The binder covered a surface of strands and adjoining loops on a DUF2283 domain-containing protein from the DPANN group, where exposed hydrophobic side chains lay beside a strand whose backbone was open to hydrogen bonding. The binder was a 126-residue nanobody, numbered here sequentially along the chain. All structures were computed, and every effect on binding is a prediction drawn from them, not a measurement.

Target sequence: MLRKFNFDYDFENDSLFLFDPKSKSKASIELDDFIIDFNSHKEVSGIELLNASSFFKGVDLEGKTIDKQMLKGIQDCKIEITPKSNFIMIKFLLLFKSKKLLTTPVFIPTINEPSPAVAY

Starting nanobody: QVQLVESGGGSVQAGGSLRLSCAASGNMSLLAIVGWFRQAPGKEREGVAALSTADGSTYYADSVKGRFTVSLDNAKNTVYLQMNSLKPEDTALYYCAAIWLTPLLDPYKQKYKRYWGQGTQVTVSA

Co-folded model of the target and the binder:
Amino acid sequence: MLRKFNFDYDFENDSLFLFDPKSKSKASIELDDFIIDFNSHKEVSGIELLNASSFFKGVDLEGKTIDKQMLKGIQDCKIEITPKSNFIMIKFLLLFKSKKLLTTPVFIPTINEPSPAVAY
Amino acid sequence: QVQLVESGGGSVQAGGSLRLSCAASGNMSLLAIVGWFRQAPGKEREGVAALSTADGSTYYADSVKGRFTVSLDNAKNTVYLQMNSLKPEDTALYYCAAIWLTPLLDPYKQKYKRYWGQGTQVTVSA
């Protein structure tokens, strides 16, 4: 299911931040450049992607390589979260002025097992 | 040191089968997710299959469901991708990927790192 989060792209630091302002973070998982926050119900409450242009660089939009300047121009950013028993899959949907991009899944271990960490 | 080494790629006619192997090294008790990605020339890399080591739960891309099976042999530290009923559109460079836990002291934070193999070519002729 696609979820709409507020988003912000920090051009200076090349970081993409997605957050639900009504959800409080209780735990986090770091995977490479991803930091995923979870609330007390073990639902995703926020995502920070560091070096965002590097993550998206393999995607060719209308013959263009996605870079920091293109990320500055995002109209909207949604995520599709598909939970499994011991991991979640996250796909990004980036909306640009004339096109949209759906990324391949990112697989994230979940916090509902002894590994990863126990929340609260 | 974590290392992932793929093997088993090759050429096969449509309808045939191949089994890819990915030999893993490192502390296997910290291995969280293993999976396979593929990239055809001029196309984006796509996730093909994944398996959680905690309970064996799996994911498959819609394009390969019912034809491909991911598995893990713990005794051999080897991840397999069994590919049946191969089609020309399955032609790609296949990569093994795995996610390892880096233990932290904070129980509310977990750190993971993803590792990639170098890839093995699969070519399916009509």

In the starting model, the nanobody's CDR3 ran along target residues Ser28 to Asp32, while CDR1, CDR2 and part of the framework lay over target Phe87, Phe107 and Pro109. Each round applied one or more swaps to the parent sequence, meaning the best design up to that point, and was compared with it.

In round 1, the modeled interface after K113W was plausibly far less stable. Lys113 of CDR3 had only grazed target Leu31 and Asp32, yet the tryptophan variant could not be placed with confidence. So light a contact did not explain the loss, although a bulky ring might have disturbed the loop.

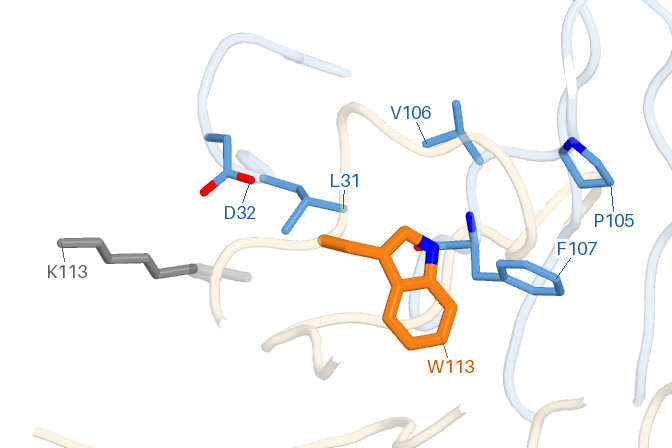
K113W overlaid on the parent pose near target Leu31 and Asp32, with the old side chain gray, the new one orange and target residues blue. In every panel, a dashed line is a polar contact in that particular model; the discussion ignores those that don't recur across predictions.

When Y59R was introduced in round 2, the predicted verdict for binding was severe impairment. Tyr59 of CDR2 had rested against target Phe87, Met89 and Phe107, and no reliable pose emerged with arginine. A flexible, charged side chain was probably a poor substitute for a ring on this hydrophobic patch.

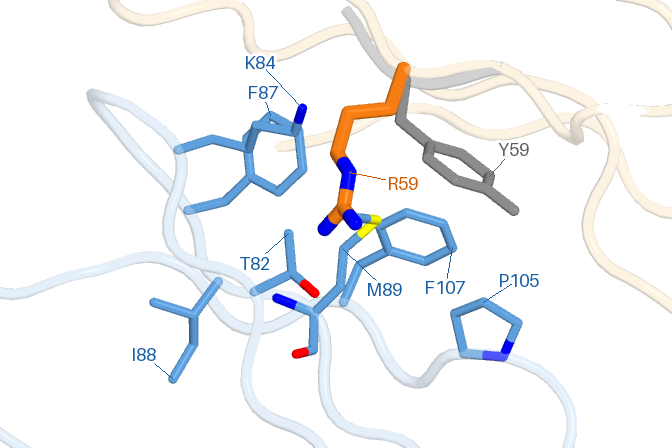
Y59R overlaid on the parent pose, with target Phe87, Met89 and Phe107.

The round 3 binder, with Y112K, was a much weaker predicted hit than the parent sequence. Tyr112 of CDR3 had lain against target Ile29, Leu31 and Pro109 while its backbone hydrogen-bonded to that of Glu30 and Asp32. The lysine variant had no dependable binding mode, perhaps because it brought a charge among nonpolar side chains.

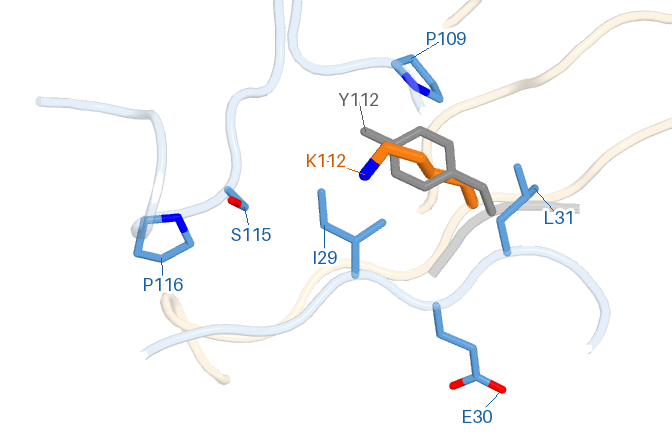
Y112K with target Ile29, Glu30, Leu31 and Pro109.

In round 4, there was reason to expect that I33V+Y108A made binding much weaker. Ile33 of CDR1 had contacted target Phe87, Phe107 and Pro109. Tyr108 of CDR3 had covered target Ala27 and Ala119 and paired with the backbone of Ser28. Both swaps removed packing surface, and the uncertain complex that resulted could not be blamed on either alone.

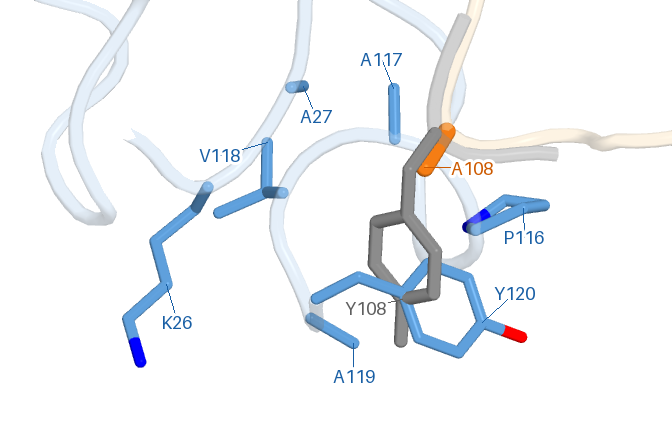
Y108A with target Lys26, Ala27 and Ala119.

After Y108K+Y112Q in round 5, the predicted interface was far less stable. Both CDR3 tyrosines along the target strand gave way to flexible polar residues, and no convincing pose remained. Lysine and glutamine could in principle make the same backbone bonds, which suggested that side-chain packing also mattered, though the two effects were not separated.

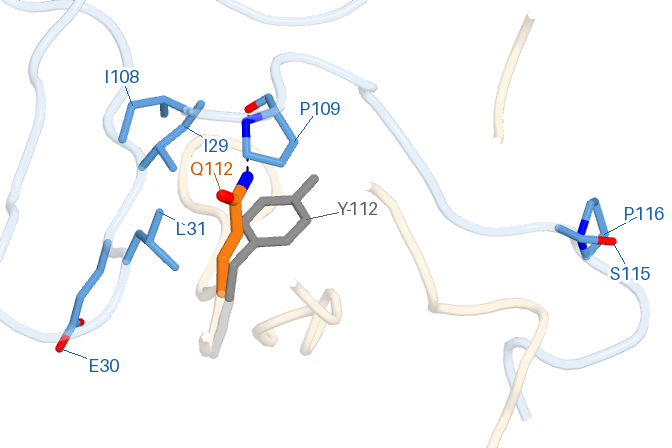
Y112Q with target Ile29, Leu31 and Pro109.

With L101I in round 6, the computed verdict was a large impairment. Leu101 of CDR3 had merely brushed target Ser115, yet its isomer left the binder's placement unresolved. The contacts offered no explanation; branching closer to the backbone may have altered the loop's shape.

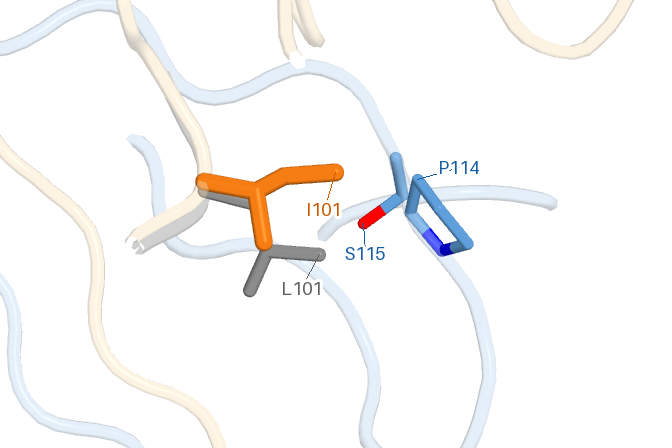
L101I with target Pro114 and Ser115.

The binder with Y59W, in round 7, was a stronger predicted hit than the parent sequence. Trp59 kept the tyrosine's contacts with target Phe87, Met89 and Phe107 and also reached Lys84. Binder Ile33 gained target Ile108 and binder Ala50 gained target Phe87, while hydrogen bonds from binder Glu44 to target Val59 and from binder Asp55 to target Asn86 were lost. The broader ring probably covered the hydrophobic patch more fully, consistent with the poor showing of arginine. This variant became the parent sequence.

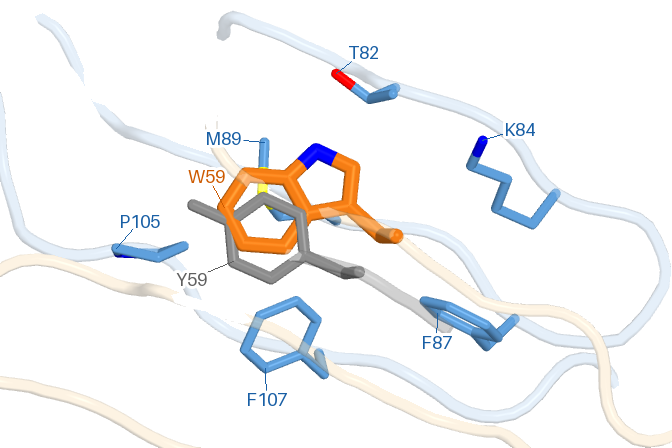
Y59W with target Lys84, Phe87, Met89 and Phe107.

In round 8, R114Q was expected to make binding neither stronger nor weaker. Arg114 of CDR3 had formed a salt bridge with target Asp32 in the starting model, but in the current parent it held that residue only through its backbone. Glutamine preserved this hydrogen bond, so the charge appeared dispensable. The swap was not carried forward.

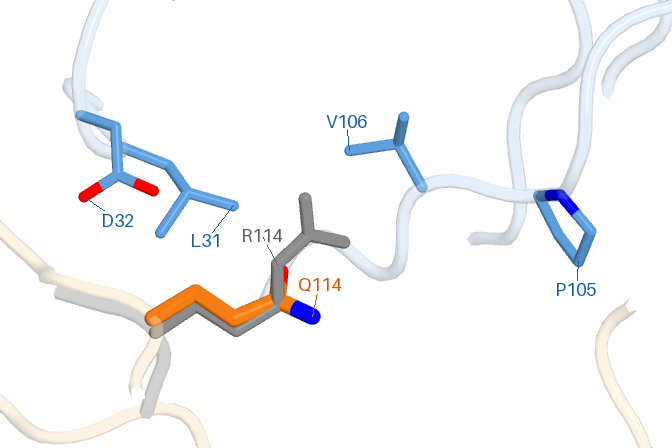
R114Q with target Leu31 and Asp32.

The modeled interface after I99S+Y112R, in round 9, was plausibly much less stable. Ile99 of CDR3 had sat against target Leu31, Phe107 and Pro109, sharing Leu31 and Pro109 with binder Tyr112. With a small polar residue and a charged one in their places, no trustworthy pose was found. Loss of hydrophobic cover was a likely cause, but each swap's share was unknown.

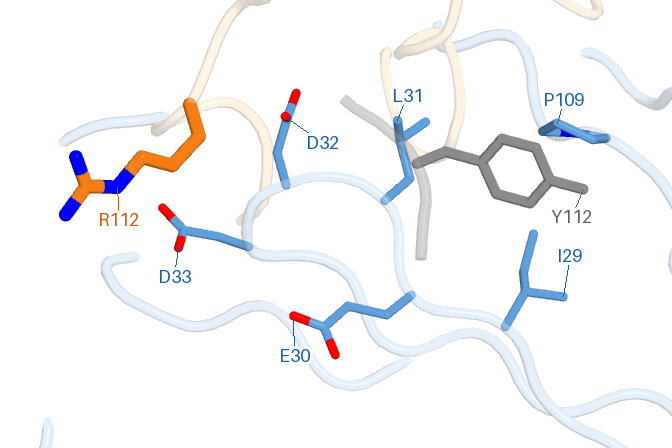
Y112R overlaid on the parent pose, with target Ile29, Leu31, Asp32 and Pro109.

When Y112L was introduced in round 10, the predicted verdict was impairment. Leucine still met target Ile29, Leu31 and Pro109 and kept the backbone bond to Glu30, but the one to Asp32 disappeared. Binder Ile99 also lost target Pro109 and binder Ala50 lost target Phe87, despite small gains elsewhere. The decline was milder than in the variants with lysine, glutamine or arginine here, suggesting that this site needed a hydrophobic side chain and was better filled by the ring.

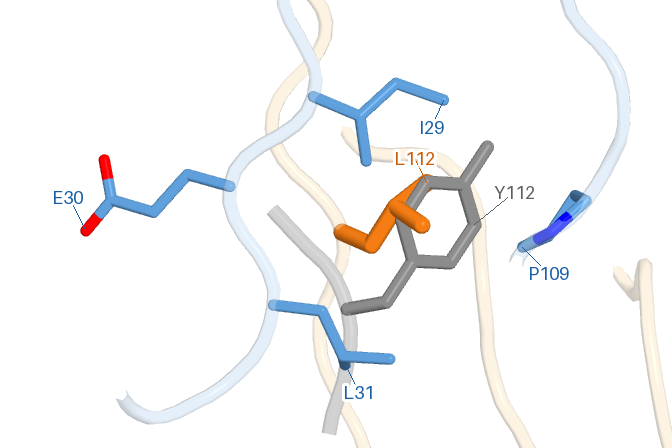
Y112L with target Ile29, Glu30, Leu31 and Pro109.

The round 11 binder, with T53V, was a predicted hit comparable to the parent sequence. Neither threonine nor the similarly shaped valine made persistent target contact from this CDR2 position. Binder Ala50 and Ala54 lost touch with target Phe87 and Asn86, respectively, at no evident cost. The parent was retained.

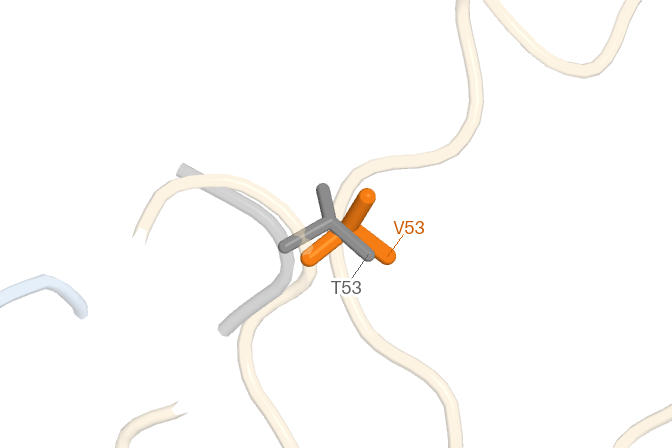
T53V, with no target residue near enough to be drawn.

In round 12, there was reason to expect that I33F+T53H weakened binding greatly. Phe33 still touched target Phe87 and Pro109 but lacked the isoleucine's contacts with Phe107 and Ile108, and binder Ile99 also lost target Phe107. His53, like threonine, stayed clear of the target. The contacts hinted at a poorly fitting ring at position 33, although an indirect effect of histidine could not be excluded.

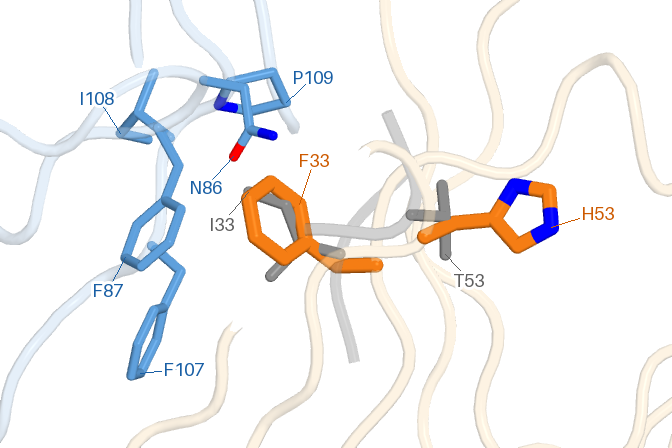
I33F+T53H with target Phe87, Phe107, Ile108 and Pro109.

After W59Y+Q110Y in round 13, the computed interface was far less stable. The first swap undid the tryptophan on the target's Phe87 patch, and the second replaced Gln110 of CDR3, whose backbone had paired with target Glu30. The binder could no longer be positioned reliably. Because Tyr59 had supported a pose in the starting design, suspicion fell on the ring at position 110, but that swap was not tested alone.

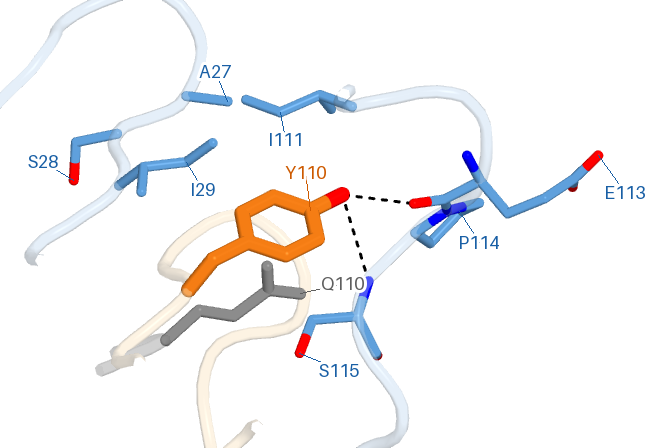
Q110Y with target Ser28, Ile29 and Ile111.

With K113Y in round 14, the predicted verdict was again severe impairment. Tyrosine replaced the lysine that skimmed target Leu31 and Asp32 and, like tryptophan, gave no credible pose. The contacts did not account for this, but both results suggested that an aromatic ring was unsuitable within this stretch of CDR3 at position 113.

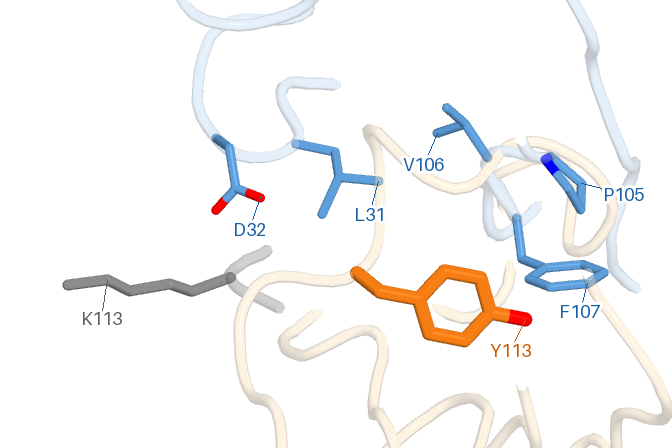
K113Y overlaid on the parent pose, with target Leu31 and Asp32.

The binder with A50P, in round 15, was a stronger predicted hit than the parent sequence. Proline at this CDR2 position touched target Phe87 and Phe107, as alanine had. Binder Asp55 regained its hydrogen bond to target Asn86 and binder Arg114 settled against target Leu31, whereas binder Ile33 lost target Ile108 and binder Ile99 lost target Phe107. These mixed shifts did not clearly explain the gain; proline may have fitted the target's rings more snugly or stiffened the backbone. The swap joined Y59W in the parent sequence.

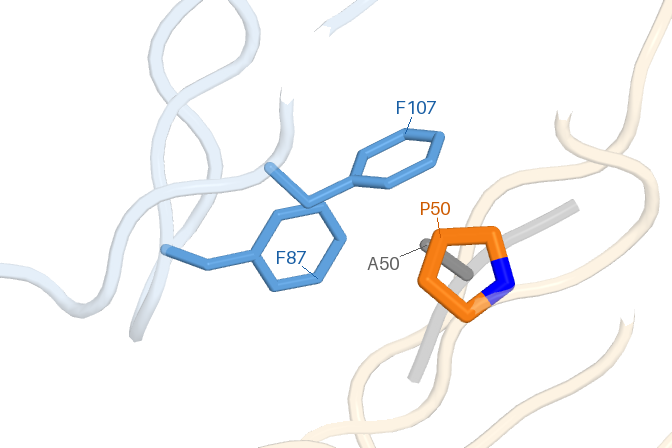
A50P with target Phe87 and Phe107.

In round 16, there was reason to expect that S52A+A54K made binding stronger. In CDR2, Ser52 had only lightly touched target Asn86 and Phe87, whereas Ala52 packed against Asn86. Lys54 kept the contact with Asn86 that alanine had made, and framework Glu44 gained contact with target Val59. A closer fit around the target loop was a plausible reason, though neither swap could be credited individually. Both were kept.

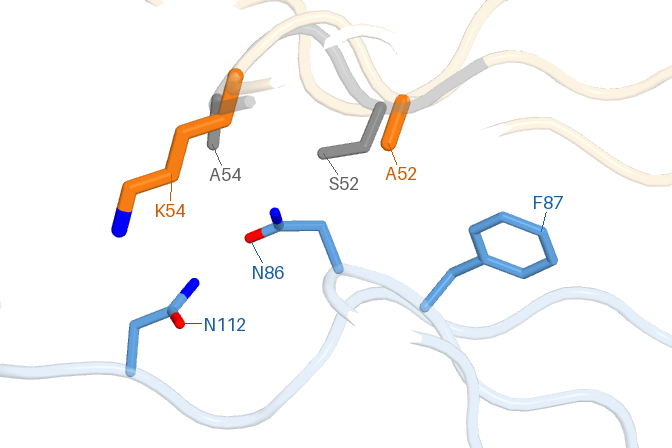
S52A+A54K with target Asn86, Phe87 and Asn112.

The best design overall carried A50P+S52A+A54K+Y59W, all in CDR2. It was predicted to bind far better than the starting nanobody, with moderate confidence in the modeled interface.

Final nanobody: QVQLVESGGGSVQAGGSLRLSCAASGNMSLLAIVGWFRQAPGKEREGVAPLATKDGSTWYADSVKGRFTVSLDNAKNTVYLQMNSLKPEDTALYYCAAIWLTPLLDPYKQKYKRYWGQGTQVTVSA

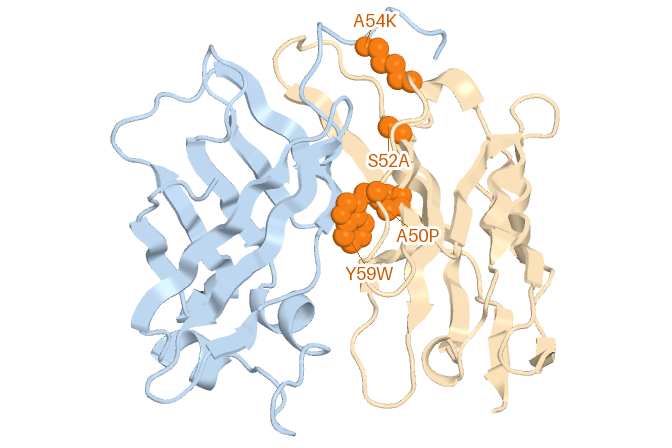
The whole final complex, with the target pale blue, the binder pale orange and side chains that differ from the start shown as orange spheres.

For this target, the predictions favored close hydrophobic cover of two neighboring patches. The patch formed by target Phe87, Met89 and Phe107 was best served by a broad aromatic ring at binder position 59, with proline at 50 and Ile33 and Phe37 alongside. The patch formed by target Ile29, Leu31 and Pro109 favored tyrosine at binder position 112, supported by Ile99. Binder Tyr108, Gln110 and Tyr112 paired through their backbones with target Ser28 and Glu30. At the target's Ser85 and Asn86 loop, the preferred arrangement combined hydrogen bonds from binder Asp55 and Ser57 with packing from Ala52 and Lys54.

The predictions argued against charged residues at binder positions 59 and 112, aromatic rings at 113, and even isoleucine in place of Leu101. Swaps at 33, 99, 108 and 110 were also disfavored, though only in combinations. Valine at 53 and glutamine at 114 were tolerated without predicted benefit.